# Shaping a nanobody against the RsbW kinase of Umezawaea

The target is RsbW, a serine/threonine-protein kinase from Umezawaea, and the sequence used may be just one domain of it. The site is largely helical, with exposed hydrophobic side chains lying among acidic and basic ones, and takes in some loop residues. The binder is a 119-residue nanobody. Every structure and outcome here comes from a structural model, so the effects are plausible but unverified predictions.

Target sequence: MGTPEQGPATTTDLDIRVPAGPAHLSSIRIATSGMAQSAAFDSDTVAELVLAVDEACSLLIRRASEGARLTCHFAVAHHVLLFRAQVSSPSTWVPKTTSFCWRVISSLADSASTMVDADGMLHIELRRREATLL

Starting nanobody: QVQLQESGGGLVQAGGSLRLSCAASGITIDDLLLAWYRQTPGKQRERIAIISISGLTIYVDSVKGRFTISRDDAKNTMYLQMNSLIPEDTAVYYCNLFDWLSPPAEAFWGRGTQVTVSS

In silico complex, binder last:
């Protein structure tokens, strides 16, 4: 019942914390590519995951409070990638609820969710699991 | 009300070029994930190109090197430049906008524009 990415024996985790600005997107792309490759995703899926994470981080950066830090967490296992990121965000972004939950963002990920927590942190979570039918 | 207007389709000879446009109204595209899809009769709609906010692009193999997706956020329009067209590119082409942060998250589709490539 703990967090699903807190170091199961079969996962590899990576945390990145940078100022919330576009200058560090290239480092996040490199990290995403490396983590997706270590999860044994093929090259097309690696590219999709890099684009999905880049999009999520770009959206968070656009909504970040002045001086905020972008915190990213990857957890990977064979053909599985979980990505979470958050920034401090002004309350004006979430006019009616403290959390949003939705399942699919195009064909780039199996599921995605967005949430604003009680501390005003905007979170995005992405999950990709390749269904190896064989 | 969100509306997407594709234009630029039509009949073209093999080896030719077309530029598709998708103009959006009722929504600004600058926070959106943008894509082009195509569909031939009897087949599922296929995503052929996608472009992120930061300008990263992905293409399916059948169009790599021939098609280029782009966005002009100031004109609220995205484009698909299609070069070296072949008869297999004949399809209805759809623009797609996806808003991650809208509650609930929404995808918006154009009505489609026909591209026909004759040999």
């Amino acid at each position: 019942m703990g967090t699903p990415e807190q170091g199961p024996a079969t996962t590899t985790d990576l945390d990145i914390r940078v100022p919330a600005g576009p200058a560090h997107l290239s480092s996040i792309r490199i990290a995403t590519s490396g983590m997706a490759q270590s999860a044994a995703f093929d090259s097309d899926t690696v590219a999709e995951l890099v684009l999905a994470v880049d999009e999520a981080c770009s959206l968070l950066i656009r909504r970040a409070s002045e001086g905020a830090r972008l915190t990213c967490h990857f957890a990977v296992a064979h053909h599985v990638l979980l990505f979470r990121a958050q920034v401090s965000s002004p309350s004006t972004w979430v006019p009616k609820t403290t959390s949003f939950c939705w399942r699919v963002i195009s064909s780039l990920a199996d599921s995605a969710s967005t949430m604003v927590d009680a501390d005003g942190m905007l979170h995005i979570e992405l999950r990709r699991r390749e269904a190896t039918l064989l | 009300q969100v509306q997407l207007q594709e234009s630029g389709g039509g009949l073209v000879q093999a080896g030719g070029s077309l530029r598709l446009s998708c103009a959006a109204s009722g929504i600004t595209i600058d926070d959106l994930l943008l894509a082009w899809y195509r569909q031939t009769p009897g087949k599922q709609r296929e995503r052929i190109a996608i472009i992120s906010i930061s300008g990263l692009t992905i293409y399916v193999d059948s169009v790599k090197g021939r098609f280029t997706i782009s966005r002009d956020d100031a004109k609220n329009t995205m484009y698909l430049q299609m070069n070296s067209l072949i008869p297999e590119d004949t399809a209805v082409y759809y623009c797609n906008l996806f808003d991650w942060l809208s509650p609930p998250a929404e995808a918006f589709w154009g009505r489609g524009t026909q591209v026909t490539v004759s040999s």

Numbering runs sequentially along each chain, without an antibody scheme. In the starting pose, the binder's CDR1 faces target E55, L59, R62 and R63, its CDR2 gathers around target L51, and its CDR3 reaches target W93, W102 and I105. Each candidate carries substitutions in the binder and is compared with the template, the best design up to that point.

## 1. L32→G and S52→D

Given L32→G and S52→D, the model expects greatly diminished binding. It finds no reliable pose, and the template stays. Binder L32 in CDR1 only grazes target E55, while S52 in CDR2 rests on target L51. Glycine may loosen the loop, and aspartate would put a charge against a leucine near target D54 and E55. Either could be responsible.

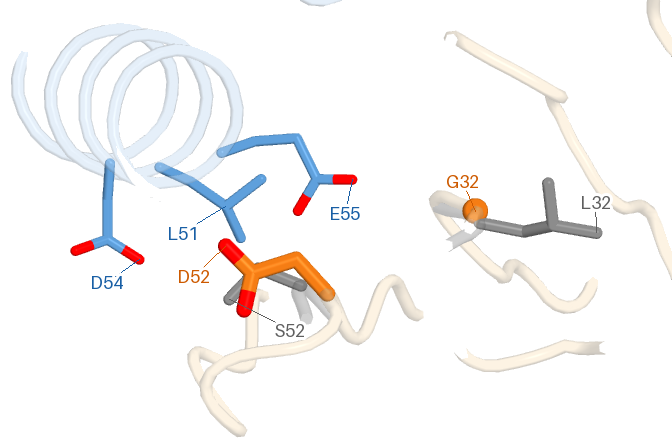
S52→D and L32→G overlaid on the template's pose near target L51, D54 and E55, with old side chains gray, new ones orange and target residues blue. Only one of the repeated predictions is pictured each time, with dashes for its possible hydrogen bonds; the text counts only contacts that most of the models share.

## 2. L56→I, I58→H and A105→G

The predicted effect of L56→I, I58→H and A105→G is strongly unfavorable. No dependable pose emerges, and none is kept. In CDR2, binder L56 lies against target R29, L51 and D54, and I58 against target A47, E48 and L51. A105 in CDR3 touches target W102. Altered branching and a polar imidazole may spoil the cover over L51, while glycine removes a packing methyl group, but these effects cannot be separated.

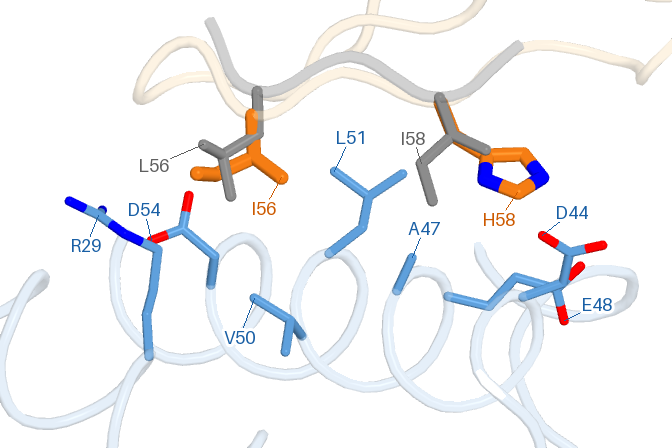
L56→I and I58→H beside target R29, A47, E48, L51 and D54.

## 3. L101→F and P103→I

Following L101→F and P103→I, the nanobody is predicted to bind about as strongly as before, so the template stands. In CDR3, F101 keeps the leucine's contacts with target L59, R63, W93 and T114 and adds L122. Binder I103 settles on target K96, which proline only brushed, but binder A105 leaves target W102. There seems to be room for a ring at 101, although the pair brings no net gain.

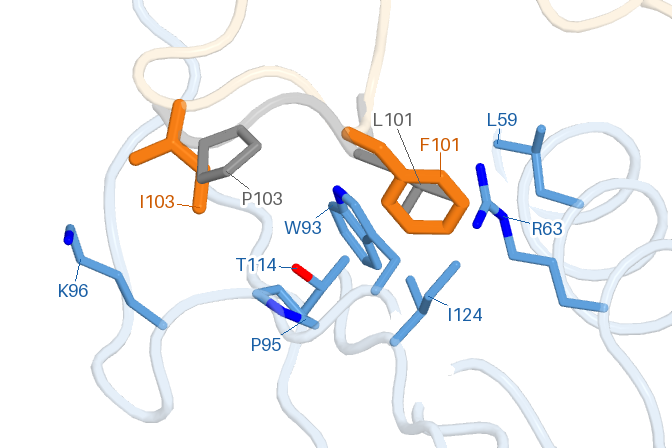
L101→F and P103→I among target L59, R63, W93, K96 and T114.

## 4. D31→Y, F98→Y and W100→L

With D31→Y, F98→Y and W100→L, the computed affinity is far lower than the template's. The model cannot place this candidate with confidence, and it is dropped. Binder D31 in CDR1 forms salt bridges with target R62 and R63, which tyrosine cannot. In CDR3, F98 lies on target W102 and I105, and W100 spans a mostly hydrophobic patch including target L59, W102, I105 and I124. Leucine would fill less of that patch, and Y98 brings a hydroxyl to a nonpolar contact. Any of these could contribute.

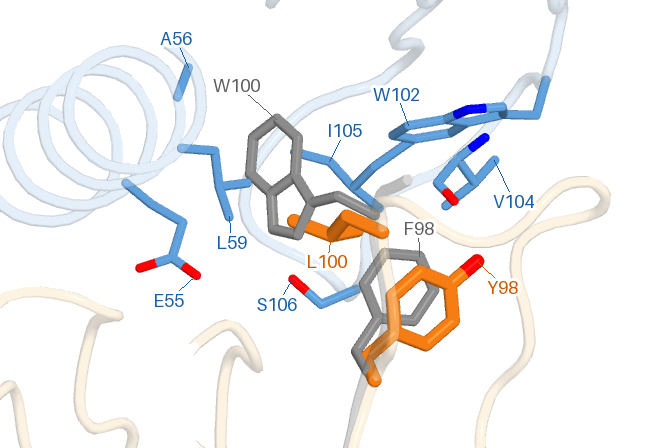
W100→L and F98→Y overlaid on the template's pose near target L59, W102 and I105.

## 5. T57→Y

Given T57→Y, we would expect much weaker binding. The pose becomes uncertain, and threonine stays. This CDR2 residue of the binder makes only glancing contact with target L51, so its contacts do not explain so large an effect.

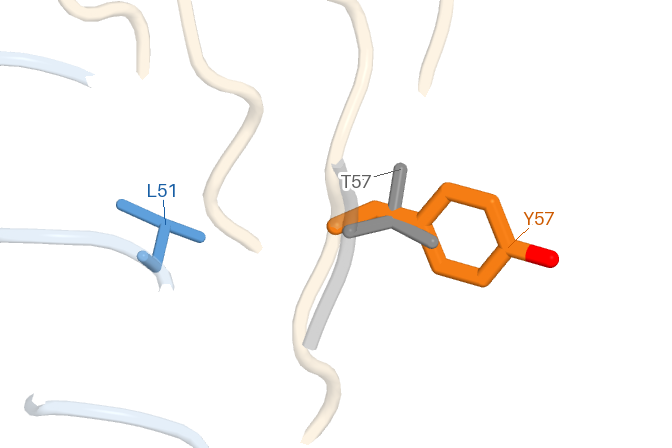
T57→Y next to target L51.

## 6. I53→T

For I53→T, the modelled effect on binding is sharply unfavorable, with no convincing pose, and the template is retained. Binder I53 in CDR2 lies across target E55, S58, L59 and R62, and its backbone hydrogen-bonds to E55. Threonine keeps the β-branch but is smaller and more polar, so it probably gives up packing that this particular pose relies on.

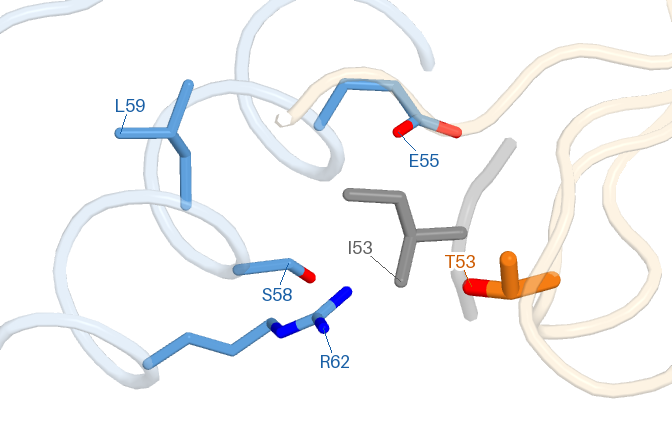
I53→T facing target E55, S58, L59 and R62.

## 7. I50→L

After I50→L, the binder is predicted to hold the target far more weakly. The model settles on no pose, and the substitution is set aside. Binder I50 in CDR2 rests against target L108. Leucine has the same size and hydrophobicity, which suggests that the position of the branch matters in this template's geometry.

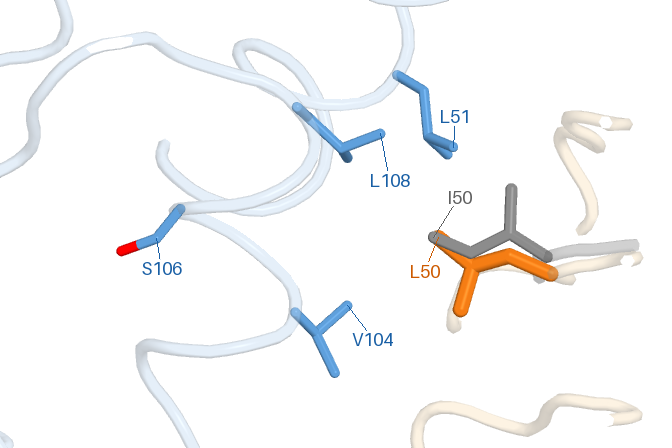
I50→L near target L51, V104 and L108.

## 8. D31→W

The D31→W candidate's predicted affinity is well below the template's. It lacks a trustworthy pose and is discarded. Binder D31 touches target L59 and pairs with target R62 and R63. An indole could in principle stack on arginine, but here it seems a poor replacement for a compact carboxylate.

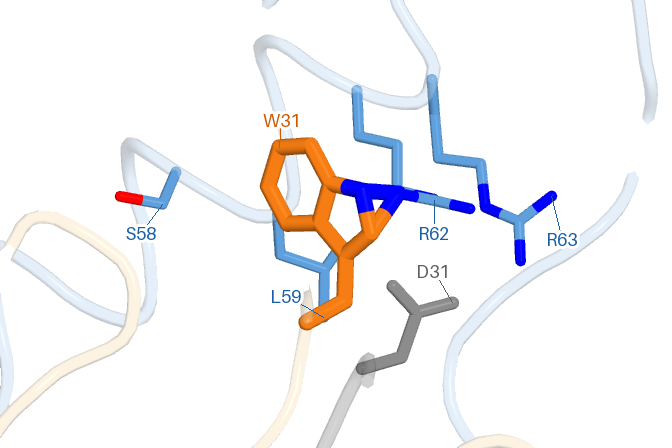
D31→W beside target L59, R62 and R63.

## 9. P104→N

Given P104→N, the model expects improved binding, and this candidate becomes the template. Neither proline nor asparagine makes a persistent target contact from this CDR3 position, so contacts do not account for the gain. Removing the proline ring may let the loop sit more comfortably.

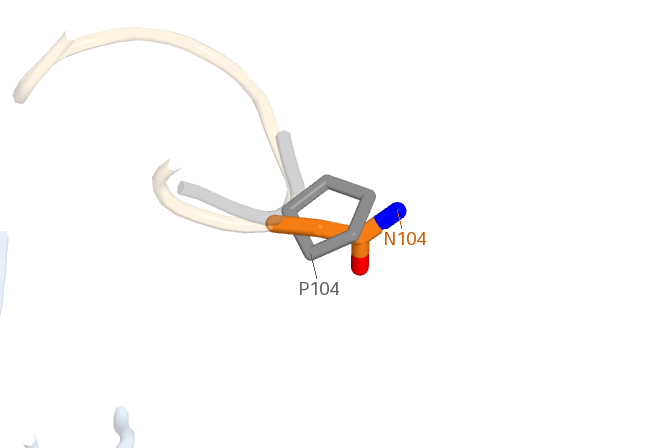
P104→N, with no target residue close enough to be drawn.

## 10. L32→I, L33→P and S54→K

The computed effect of L32→I, L33→P and S54→K is heavily unfavorable. No reliable pose is found, and all are dropped. In CDR1, binder L32 skims target E55, while L33 rests on it and hydrogen-bonds to it through the backbone. Proline has no amide hydrogen to donate. In CDR2, binder S54 hydrogen-bonds to target R29 and D54, and lysine would bring a long cation up to that arginine. Both are plausible causes, though neither is isolated.

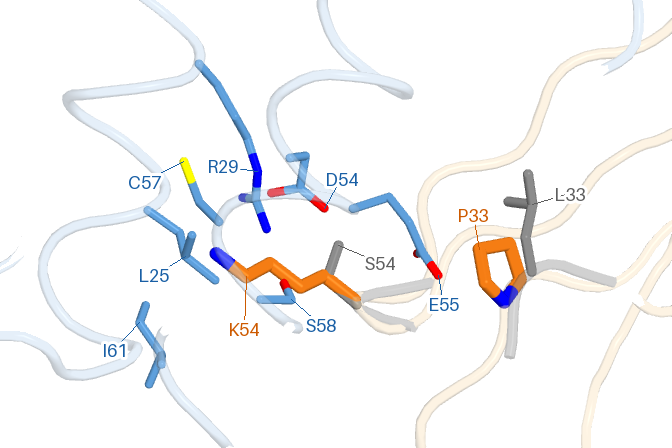
S54→K and L33→P overlaid on the template's pose near target R29, D54 and E55.

## 11. I53→Y and W100→I

Following I53→Y and W100→I, the nanobody is expected to bind much more weakly. Its placement is unresolved, and the template is unchanged. Tyrosine may crowd the target helix around S58 and L59, where binder I53 fits. Isoleucine is unlikely to cover what binder W100 does, namely target E55, A56, L59, I124 and L126. As in candidate 4, the tryptophan is not the only residue changed.

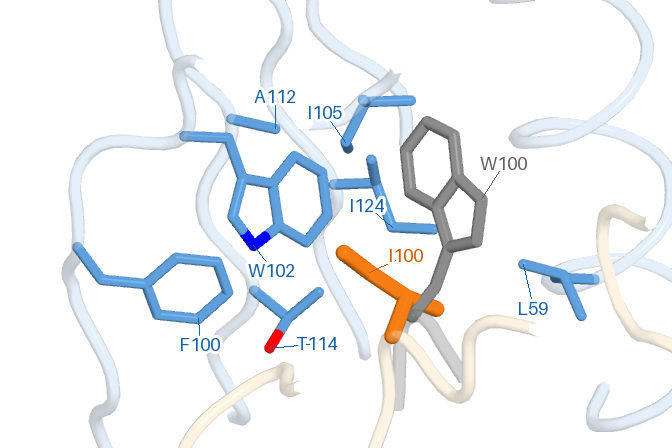
W100→I overlaid on the template's pose near target L59, W102, I105 and I124.

## 12. D31→G

With D31→G, modelled affinity falls far below the template's. There is no credible pose, so aspartate stays. Glycine removes the binder's salt bridges to target R62 and R63 without adding bulk. Taken with the tryptophan and tyrosine candidates, this suggests that the missing charge matters in this pose, beyond any crowding.

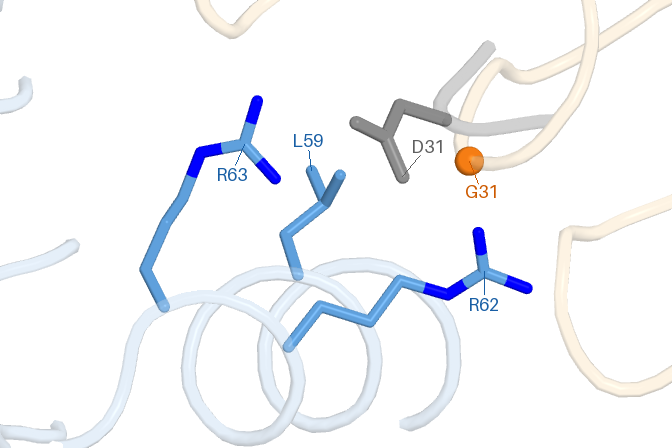
D31→G overlaid on the template's pose near target L59, R62 and R63.

## 13. I58→V, F98→L and L101→F

Given I58→V, F98→L and L101→F, the model expects stronger binding, and all three pass into the template. The pose shifts. Binder V58 keeps the isoleucine's contacts with target A47, E48 and L51. Binder position 98 moves from target I105 to target F100, C101 and V104, a hydrophobic surface well suited to leucine. Binder F101 retains target R63 and W93 and exchanges T114 for R62.

Elsewhere, binder framework Y37 meets target F100, framework K64 forms a salt bridge with target D44, and binder W100 hydrogen-bonds to target E55. In return, binder D30 loses its backbone hydrogen bond to target R62, and binder D31 and R47 lose their salt bridges to target R63 and E48, respectively. The gain may come from this reseating as a whole, and no single substitution can claim it.

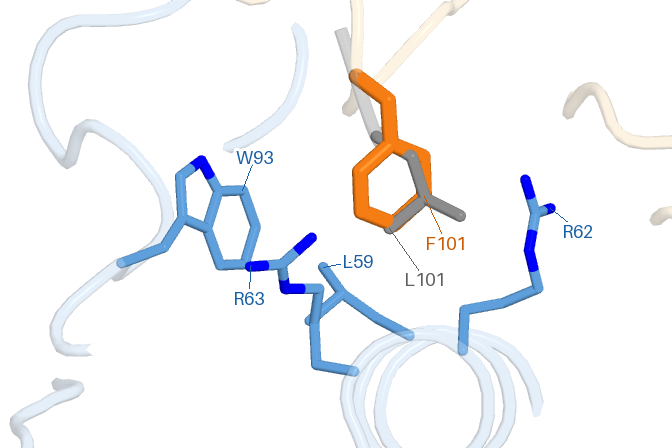
L101→F among target L59, R62, R63 and W93, with the old binder laid onto the new pose.

## 14. I50→L and I53→N

The predicted effect of I50→L and I53→N is favorable, and both are carried forward. Binder L50 packs against target L51, V104 and L108, which isoleucine only brushes in the shifted pose. Binder I53 has by now kept just a faint contact with target S58, and asparagine is similarly marginal, near target D54.

Compare candidates 6 and 7, where a polar residue at 53 and this same leucine each fare badly. The shift has probably freed position 53 and given leucine a hydrophobic cluster to reach, although the two substitutions are not tested separately here.

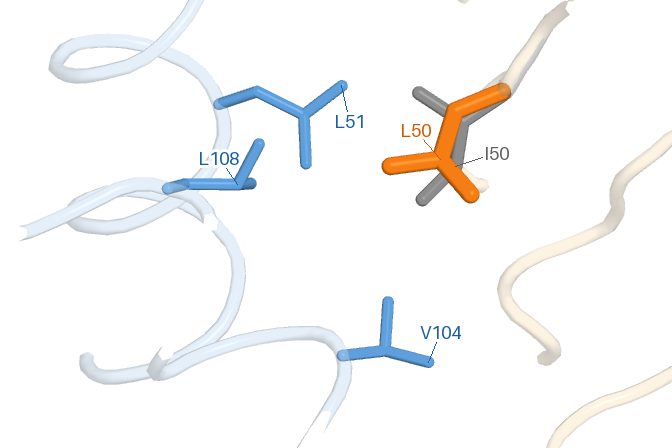
I50→L against target L51, V104 and L108.

## 15. L33→V

After L33→V, the binder is predicted to bind far less well. No firm pose remains, and leucine is kept. Binder L33 lies against target E55. Valine is shorter and branches next to the backbone, so it may fall short of the glutamate or disturb CDR1.

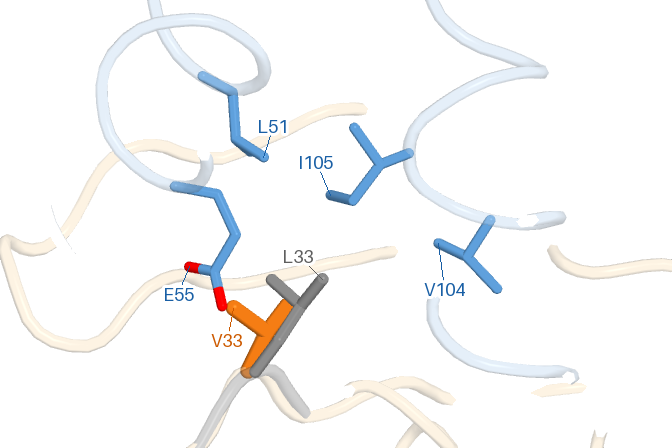
L33→V overlaid on the template's pose near target L51, E55, V104 and I105.

## 16. L50→I, L98→F and N104→S

For the L50→I, L98→F and N104→S candidate, computed affinity is much lower than the template's, and it is not adopted. Binder I50 holds target L51 but loses V104 and L108. Binder F98 contacts target F100, C101 and V104, as leucine does, and binder S104 gives up the asparagine's faint contacts with target K96 and S99. Binder L33 gains target V104, but binder A105 loses its main-chain hydrogen bond to target C101. That bond and the packing at 50 are the likeliest losses to matter, though no substitution is isolated.

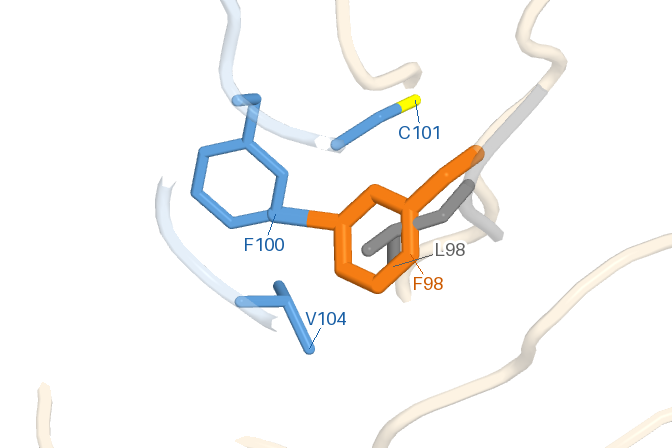
L98→F against target F100, C101 and V104.

## The resulting design

The best design is candidate 14, which carries I50→L, I53→N, I58→V, F98→L, L101→F and P104→N. It is predicted to bind far better than the starting nanobody, with a confidently modelled interface.

Final sequence: QVQLQESGGGLVQAGGSLRLSCAASGITIDDLLLAWYRQTPGKQRERIALISNSGLTVYVDSVKGRFTISRDDAKNTMYLQMNSLIPEDTAVYYCNLLDWFSPNAEAFWGRGTQVTVSS

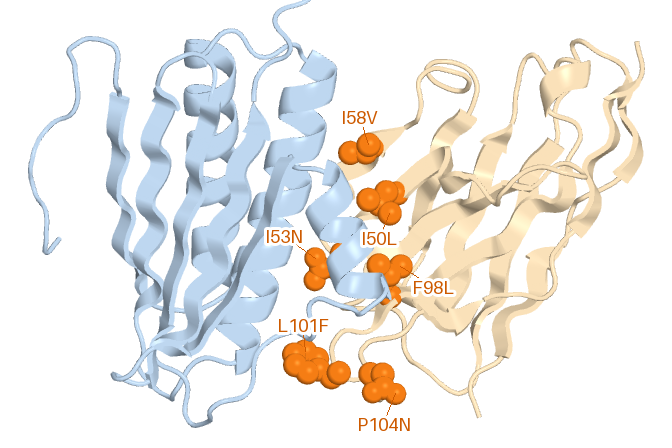
The whole final complex, with the target pale blue, the binder pale orange and side chains that differ from the start as orange spheres.

## What this target wants from a binder

The predictions favor aliphatic cover around target L51, supplied by binder L50, L56 and V58, with L50 also reaching target V104 and L108. They favor hydrophobic enclosure of target F100 by binder Y37, L98, A107 and W109, beside the main-chain bond from binder A105 to target C101. Large aromatics suit the neighboring surface: binder W100 lies on target L59, P95, W102 and I105 while hydrogen-bonding to E55, and binder F101 meets target L59, R62, R63 and W93.

Among polar contacts, the favored design pairs binder S54 with target D54, binder R47 with target S107, and binder K64 with target D44. Binder D61 remains close to the like charge of D44, and changing it is untested.

The predictions argue against shortening binder L33 or enlarging T57 to tyrosine. They also disfavor replacing D31, at least in the earlier pose, where it pairs with the target's arginines. With less certainty, since these come only in combinations, avoid shrinking W100 or putting a charge at 52 or 54. Preferences at binder positions 50 and 53 appear to depend on the pose, so a substitution rejected on one template deserves another look once the binder has moved.